The target is a DUF4248 domain-containing protein from Porphyromonadaceae.

Target sequence: MRTMKTPTQASCEVPPLEFRAYAVKELATLYFPHCEPGYAGRCLRRLIRRDPELLRQLQERGYRTRAHYLPPVAVQVLLEHLGTPQDFYEILRKS

Starting antibody Fv, numbered sequentially along each chain: VH: QVQLKESGPGLVAPSQSLSITCTVSGLDLNIIALNWVRQPPGKGLEWLGMIGPFGDTDYNSTLKSRLSISKDNSKSQIFLKMNSLQTIDDARYYCVRLHGNHGTAAYWGQGTLVTVSA VL: QAVVTQESALTTSPGETVTLTCRSSTGAVTTSNYANWVQEKPDHLFTGLIGATSNRNPGVPARFSGSLIGDKAALTITGAQTEDEAIYFCALYYSDVWVFGGGTKLTVL

Predicted starting complex, target first:
Amino acid sequence: MRTMKTPTQASCEVPPLEFRAYAVKELATLYFPHCEPGYAGRCLRRLIRRDPELLRQLQERGYRTRAHYLPPVAVQVLLEHLGTPQDFYEILRKS
Amino acid sequence: QVQLKESGPGLVAPSQSLSITCTVSGLDLNIIALNWVRQPPGKGLEWLGMIGPFGDTDYNSTLKSRLSISKDNSKSQIFLKMNSLQTIDDARYYCVRLHGNHGTAAYWGQGTLVTVSA
Amino acid sequence: QAVVTQESALTTSPGETVTLTCRSSTGAVTTSNYANWVQEKPDHLFTGLIGATSNRNPGVPARFSGSLIGDKAALTITGAQTEDEAIYFCALYYSDVWVFGGGTKLTVL
Repeated sequence: MRTMKTPTQASCEVPPLEFRAYAVKELATLYFPHCEPGYAGRCLRRLIRRDPELLRQLQERGYRTRAHYLPPVAVQVLLEHLGTPQDFYEILRKS
Repeated sequence: QVQLKESGPGLVAPSQSLSITCTVSGLDLNIIALNWVRQPPGKGLEWLGMIGPFGDTDYNSTLKSRLSISKDNSKSQIFLKMNSLQTIDDARYYCVRLHGNHGTAAYWGQGTLVTVSA
Repeated sequence: QAVVTQESALTTSPGETVTLTCRSSTGAVTTSNYANWVQEKPDHLFTGLIGATSNRNPGVPARFSGSLIGDKAALTITGAQTEDEAIYFCALYYSDVWVFGGGTKLTVL
């Protein structure tokens, strides 16, 4: 069944996360694909900072405040907490 | 269909404030960032600032003390306020989406002309 | 403050290939500058052509392409047409700000 929404601008194909290290900027642009990269980076760091359980789990896997990269196991934690970038994008779009 | 439509006062007296509204359709302000750009008569483009989905802003450093960008997601509008206008602020003011990643484009409004009467 | 520099004017002929460039005062232009190209036609009609260095906007003719050439961003028009006579601006992103170039007036004779 087709929706009444215009599908054009709100849809974004975001690649799935791989099991590898990622730059924080790289992850930010995947989670906030419609924003300039500097803004995206600030948004992702804010999400981490404002979620104590996420921050704790990331720190256990080597994340430090202002880190430029997340190791693969920390990326997995992010995936479990936020969902895939595509899942997260769909949640924001629907808010 | 993406549309960005600017609405402003036309004429502004020197030393007064400018307020411009951009009404957005076809884009979701909960997920995108938008920019303000101006073009003085016969001159090039000058980036003024931007606002993102969560309301955080970035500004042109030379104009920052006079600029304020805000939005109302429920009305699908972003706003530009500029204080202490002078004739050097004569320009056409545009609401713009830049970046163009993932198949989305730079979209430009038609702009609204602002003249600071001497 | 970064300065973005473009050719002030270029002339081409219908059917020719022309390349416009966009140079950064801070060094080589990379994909991290998310180069945007926009076309201005009379009267103050702005059309986005290219975003993020090479992503062509929907509806933009295939003769327009964006790339990095050497240390610069480039807009190439392959087989220029008379309606391509316009002013072309580039914009480069620097961490949290955009900077526009001065614009290139393209004449198609």

All structures and binding effects described here were computed; none were measured.

## Candidate 1

With heavy-chain L27F/D56S, the binder was predicted to hold the target far more loosely than the starting design, which remained the reference. In CDR-H1, Leu27 had rested against target Gln9. In CDR-H2, Asp56 had packed against target Tyr39 and formed a salt bridge with Arg46. Serine cannot supply that charge, a plausible cost, but no reliable complex emerged and the bulkier Phe27 may also have contributed.

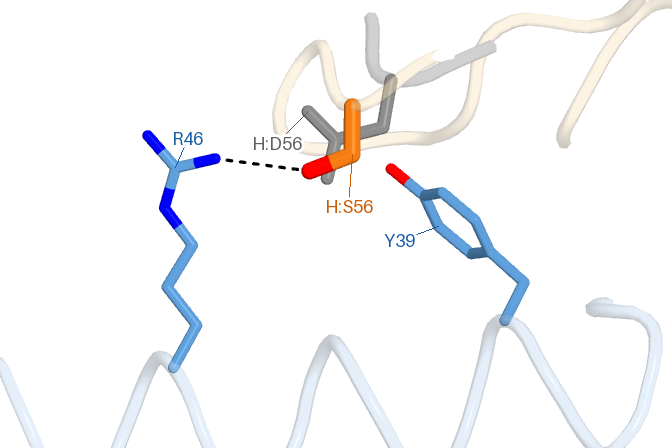
Heavy-chain D56S beside target Tyr39 and Arg46, with the old side chain gray, the new one orange and target residues blue. These views use one predicted model apiece and draw its polar contacts as dashes; some don't hold up in repeat predictions, and the text doesn't count them.

## Candidate 2

Heavy-chain N35G with light-chain S95R/W98V seemed to hurt predicted binding badly, and was dropped. Heavy-chain Asn35 and light-chain Trp98 had both hydrogen-bonded to target Glu36, while Ser95 in CDR-L3 only grazed Gly38. Glycine and valine side chains cannot donate hydrogen bonds, so the carboxylate may have been left without partners. The model found no convincing placement with which to check this.

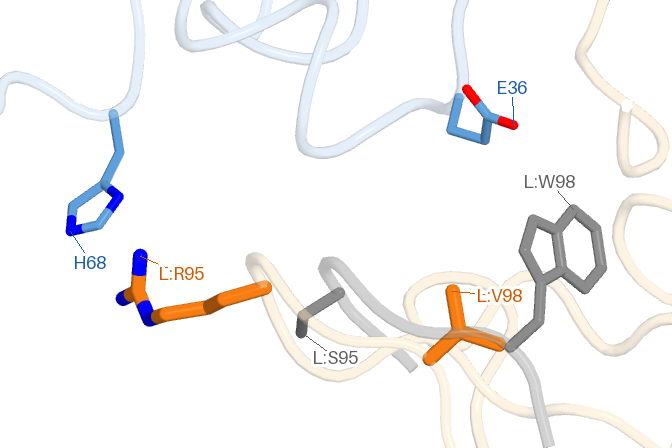
Light-chain S95R/W98V with target Glu36 and His68.

## Candidate 3

The heavy-chain I31V variant outperformed the reference in the prediction and replaced it. One methyl group shorter, this CDR-H1 residue still packed against Tyr89, Leu92 and Arg93 on the target's C-terminal helix. Elsewhere, light-chain Ser95 gained a backbone hydrogen bond with target Gly38, and heavy-chain Arg97 lost one to target His34. Valine may have let the binder settle more comfortably, though its own contacts did not explain the gain.

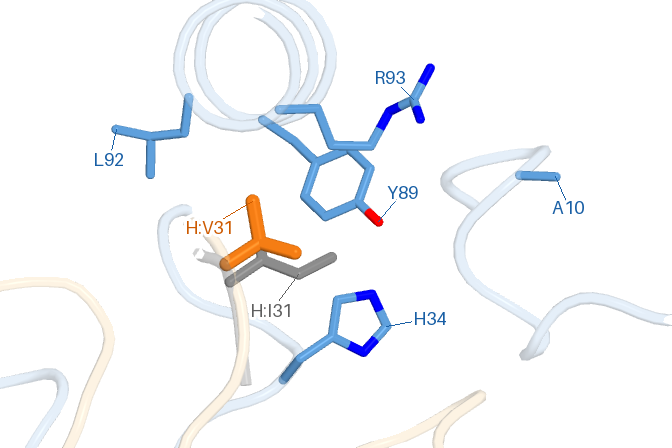
Heavy-chain I31V with target Tyr89, Leu92 and Arg93.

## Candidate 4

Once light-chain Y34L was introduced, modelled binding tightened, and the substitution was kept. Leucine in CDR-L1 covered target Pro37 as tyrosine had, suggesting that a nonpolar surface sufficed there. On the heavy chain, Asp28 now met target Arg93, Arg97 regained its bond to His34, and His99 hydrogen-bonded to the Cys35 backbone. The light-chain Ser95 bond disappeared. The benefit may have come from this wider readjustment.

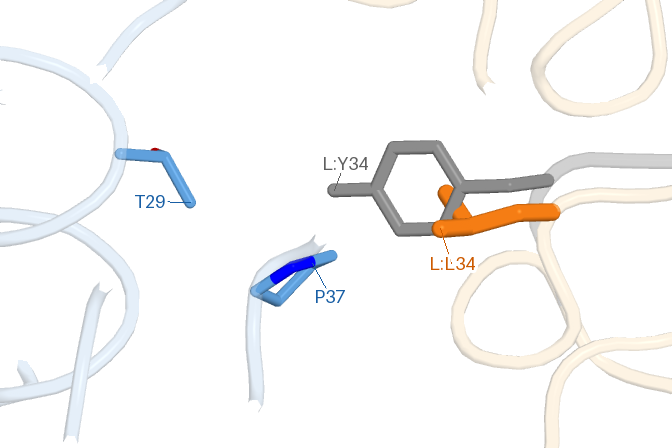
Light-chain Y34L with target Thr29 and Pro37.

## Candidate 5

Heavy-chain P53G/R97T appeared very damaging to predicted binding and was not retained. Pro53 in CDR-H2 had lain against target Cys35 and Tyr39, and Arg97 in CDR-H3 had hydrogen-bonded to target His34. Glycine removes that packing surface and loosens the backbone, while threonine lacks arginine's reach. Without a trustworthy pose, the two effects could not be separated.

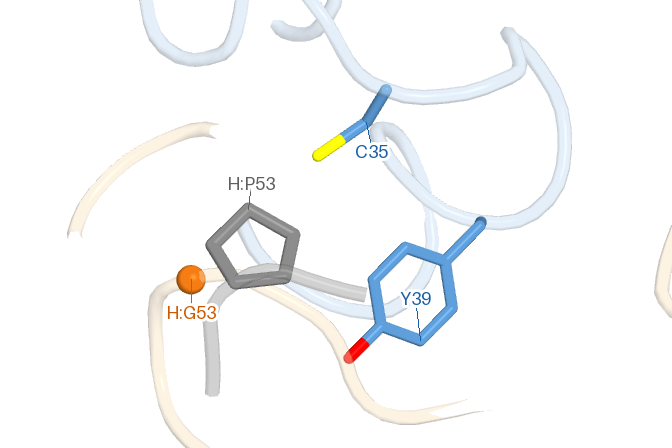
Heavy-chain P53G with target Cys35 and Tyr39.

## Candidate 6

Heavy-chain P53W/H102Y fared far worse than the reference computationally, yielding no dependable complex, and was discarded. Tryptophan may have been too large for the space that Pro53 occupied beside target Cys35 and Tyr39. However, tyrosine also enlarged the CDR-H3 residue that had packed against target Val14 and Pro33, so either substitution could have been responsible.

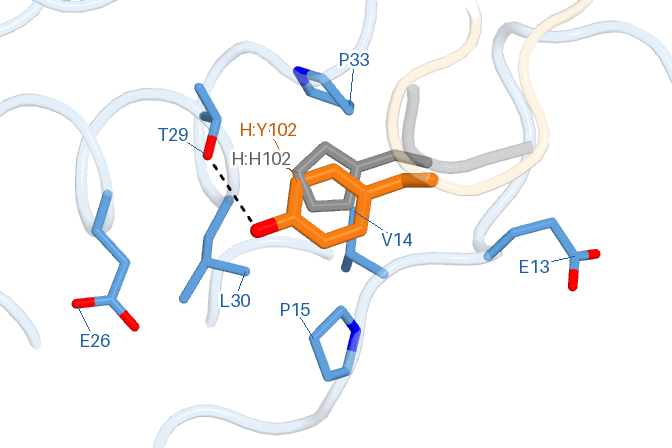
Heavy-chain H102Y with target residues including Val14 and Pro33.

## Candidate 7

With heavy-chain I32N/P53I, the binder was expected to grip more tightly, and this became the reference. Asn32 in CDR-H1 preserved the contact with target His34. Ile53 kept proline's contacts with target Cys35 and Tyr39, reached Phe32 as well, and made a backbone hydrogen bond to Tyr39.

Heavy-chain Asp28 gained a salt bridge with target Arg93, and Asp56 a hydrogen bond to Tyr39, while Arg97 lost its bond to His34 and His99 its hold on Cys35. Isoleucine plausibly filled the hydrophobic patch better and, unlike proline, offered a backbone NH, but neither substitution was tested alone.

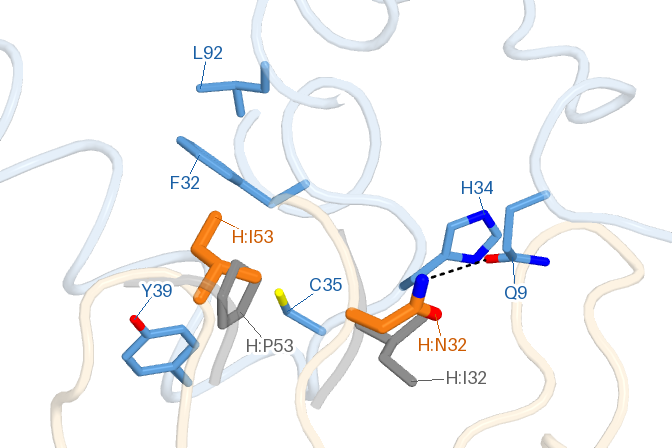
Heavy-chain I32N/P53I with target Phe32, His34, Cys35 and Tyr39.

## Candidate 8

Heavy-chain D28S/H99Y with light-chain L34Y seemed to help predicted binding, and all were carried forward. In CDR-H3, His99 had packed only against target Glu36, whereas Tyr99 spread across Cys35, Glu36 and Pro37. Ser28 gave up the salt bridge and scarcely reached target Arg93. The restored light-chain Tyr34 lay on target Pro37, as leucine had. The broader packing of Tyr99 may have outweighed the lost charge pair, although the gain could only be assigned to the combination.

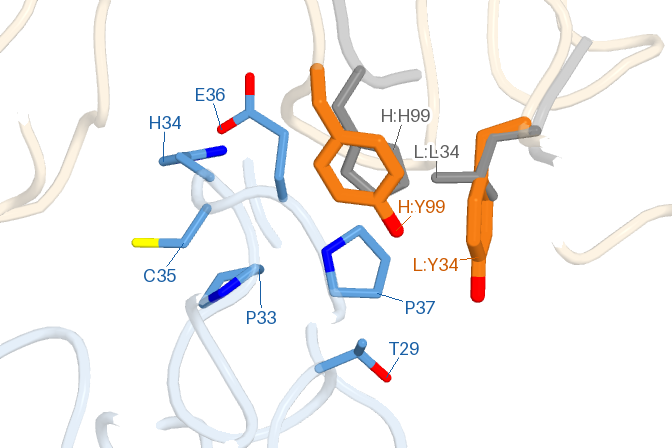
Heavy-chain H99Y and light-chain L34Y with the target stretch from Pro33 to Pro37.

## Candidate 9

The heavy-chain Y99I variant performed on par with the reference in the model, so tyrosine stayed. Isoleucine retained target Cys35 and Pro37 but not Glu36. Heavy-chain Asn32 and Arg97 gained hydrogen bonds to target His34, while Asn101 lost its bond there and its packing against Cys12, and Phe54 left target Phe32. These exchanges apparently balanced, and an aromatic ring at position 99 looked dispensable.

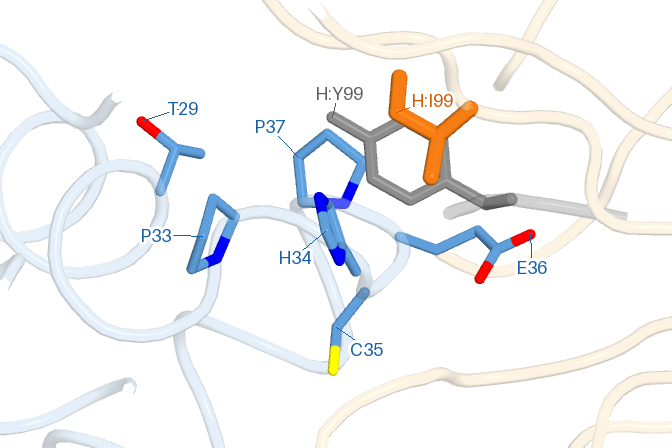
Heavy-chain Y99I with target Cys35, Glu36 and Pro37.

## Candidate 10

After heavy-chain G100V, the binder was predicted to bind much as before, and the reference stood. Gly100 in CDR-H3 had only brushed target Pro33 and His34, and valine found no lasting partner. Heavy-chain Ala33 and Asn101 lost hydrogen bonds to target His34, and Asn101 its packing on Cys12. In exchange, Arg97 and Thr104 engaged His34, and Phe54 reached target Leu92. The loop seemed to accommodate valine without profiting from it.

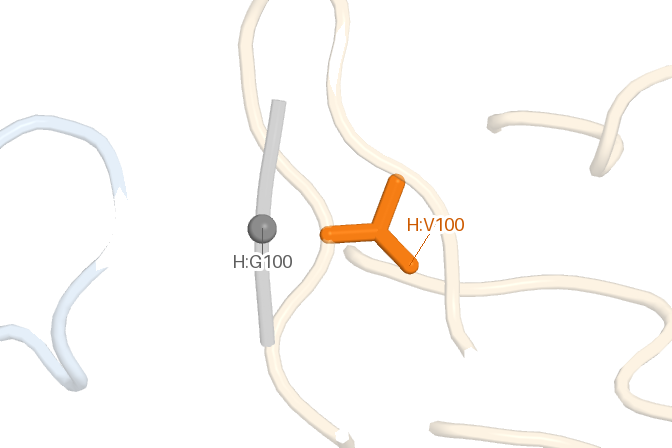
Heavy-chain G100V, with the old binder laid onto the new pose and no target residue close enough to be drawn.

## Candidate 11

Light-chain S95W seemed not to matter for computed binding and was left out. Tryptophan, like serine, merely skirted target Gly38, Tyr39 and Arg42, and heavy-chain Asn101 lost its packing against target Cys12. This CDR-L3 position probably lay too far out on the rim for added bulk to help.

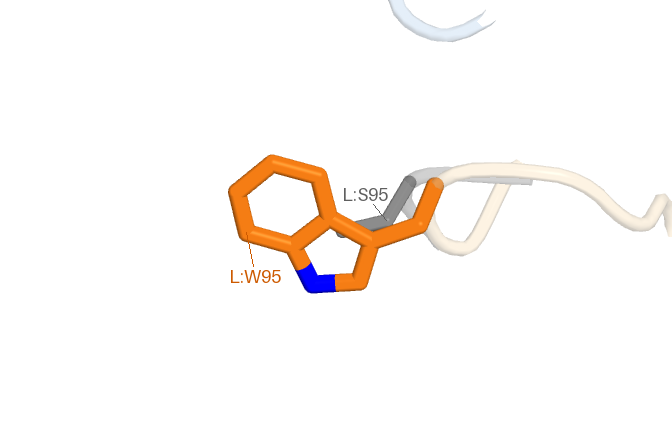
Light-chain S95W, with no target residue near enough to be shown.

## Candidate 12

Heavy-chain R97N/N101H with light-chain W98N did worse than the reference in the prediction and was set aside. Heavy-chain Asn101 had packed against and hydrogen-bonded to target Cys12 and His34, whereas histidine only grazed Pro33 and His34. Arg97, already marginal, gave way to an asparagine with no stable contact.

Light-chain Asn98 kept neither tryptophan's packing nor its hydrogen bond to target Glu36. Heavy-chain Asn35 also lost Glu36, and Ala33 lost its hold on target His34 and Cys35. Releasing this target loop likely explained the decline, though no single substitution could be blamed.

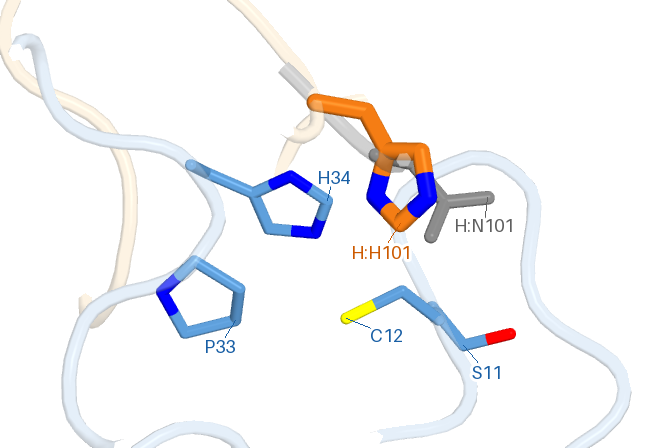
Heavy-chain N101H with target Cys12, Pro33 and His34.

## Candidate 13

With heavy-chain V31Y/A33F/I53M, modelled binding became far weaker, and the reference was unchanged. Val31 had fitted against the target's C-terminal helix, and Ile53 against target Phe32, Cys35 and Tyr39. Ala33 in CDR-H1 had sat close enough to pair its backbone with that of target His34. Aromatic rings at 31 and 33 may have prevented so close an approach, but there was no credible pose to inspect.

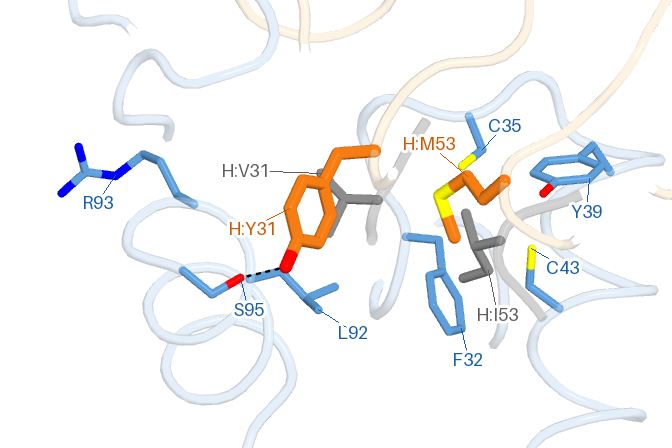
Heavy-chain V31Y/I53M with target Phe32, Cys35, Tyr39, Leu92 and Arg93.

## Candidate 14

Heavy-chain S28A/G52R/Y99R looked severely harmful to predicted binding and was not adopted. Ser28 had made little contact with target Arg93, and Gly52 in CDR-H2 little with Tyr39, while Tyr99 had covered target Cys35 to Pro37. Arginine at 52 may have crowded Tyr39 or been repelled by the target's nearby Arg42 and Arg46. With no reliable structure, the cause remained uncertain.

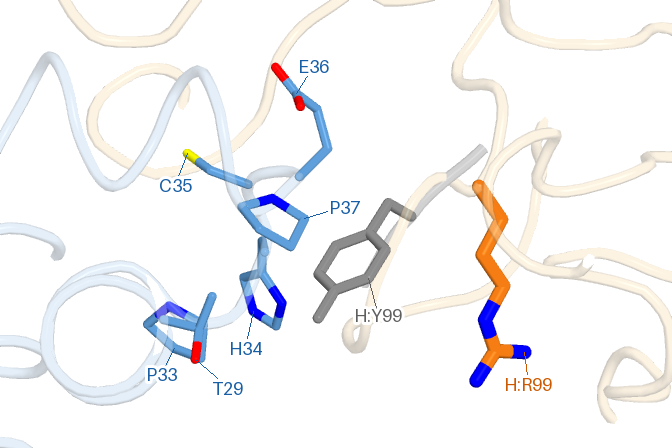
Heavy-chain Y99R with target Cys35, Glu36 and Pro37.

## Candidate 15

The heavy-chain Y99N variant roughly matched the reference in predicted binding and did not displace it. Asparagine gave up tyrosine's packing and only skimmed target Pro33, His34 and Cys35. Heavy-chain Asn101 lost its packing on target Cys12 and its bond to His34, but both it and His102 hydrogen-bonded to the target's Thr29 backbone. CDR-H3 apparently compensated, which argued against tyrosine's packing being essential.

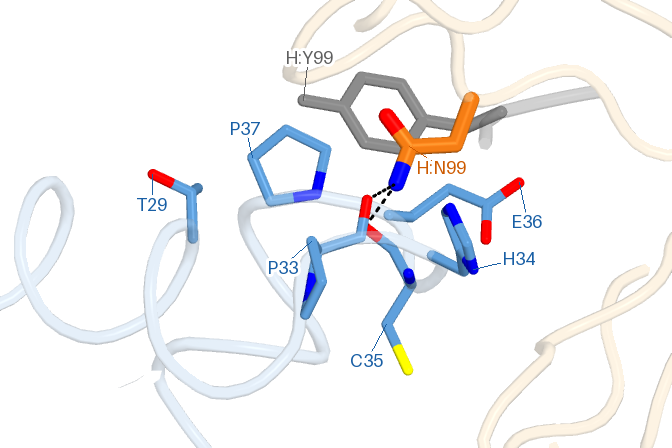
Heavy-chain Y99N with target Thr29, Pro33, His34 and Cys35.

## Candidate 16

With heavy-chain L98G, the binder was expected to bind about as before, and leucine was retained. Both residues at this CDR-H3 position were only marginally in touch with target Glu36, so there was probably little to lose. Light-chain Asp96 gained a salt bridge with target Arg42, while heavy-chain Asn101 lost its packing against target Cys12.

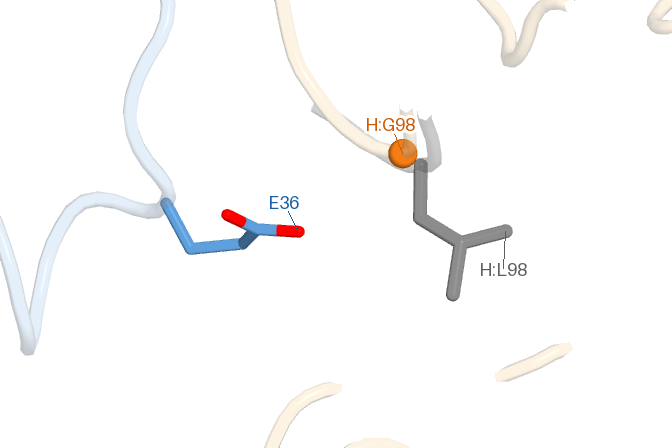
Heavy-chain L98G near target Glu36, with the old binder laid onto the new pose.

## The resulting design

Candidate 8 was the best overall, with a confidently modelled interface and predicted binding far better than at the start. It carried heavy-chain D28S/I31V/I32N/P53I/H99Y, with the light chain back at its original sequence.

Final sequence: VH: QVQLKESGPGLVAPSQSLSITCTVSGLSLNVNALNWVRQPPGKGLEWLGMIGIFGDTDYNSTLKSRLSISKDNSKSQIFLKMNSLQTIDDARYYCVRLYGNHGTAAYWGQGTLVTVSA VL: QAVVTQESALTTSPGETVTLTCRSSTGAVTTSNYANWVQEKPDHLFTGLIGATSNRNPGVPARFSGSLIGDKAALTITGAQTEDEAIYFCALYYSDVWVFGGGTKLTVL

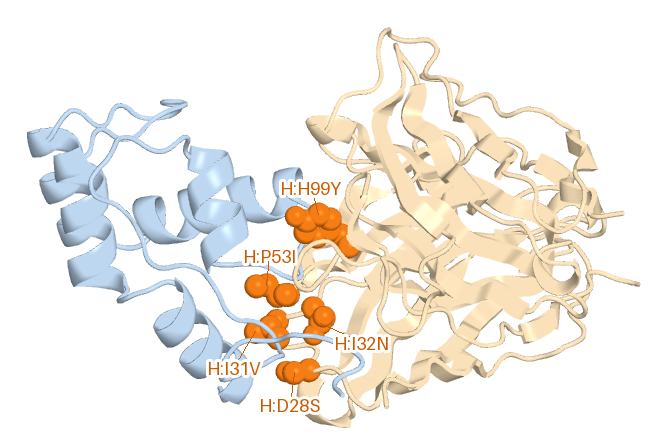
The whole final complex, with the target pale blue, the binder pale orange and side chains that differ from the start as orange spheres.

The predictions favored a close fit around the target's Phe32 to Glu36 loop and the helix after it. That meant a small heavy-chain Ala33 beside the His34 backbone, and hydrogen-bond donors for Glu36 at heavy-chain Asn35 and light-chain Trp98. Hydrophobic heavy-chain Met50, Ile53 and Phe54 covered target Tyr39 and its neighbors, and acidic Asp56 and Asp58 met target Arg46 and Arg42. Light-chain Tyr93 packed along target Glu36 to Gly38, with tyrosine or leucine at light-chain 34 covering Pro37. Against the target's C-terminal helix, compact valine was preferred to isoleucine at heavy-chain 31.

Heavy-chain 98 to 100 and light-chain 95 tolerated the single substitutions tried, with no predicted gain. The results argued against stripping Glu36 of its partners, removing the acid facing Arg46, putting glycine or tryptophan at heavy-chain 53, or adding bulk at heavy-chain 31, 33 and 52. Each of those warnings, however, rested on substitutions made in combination.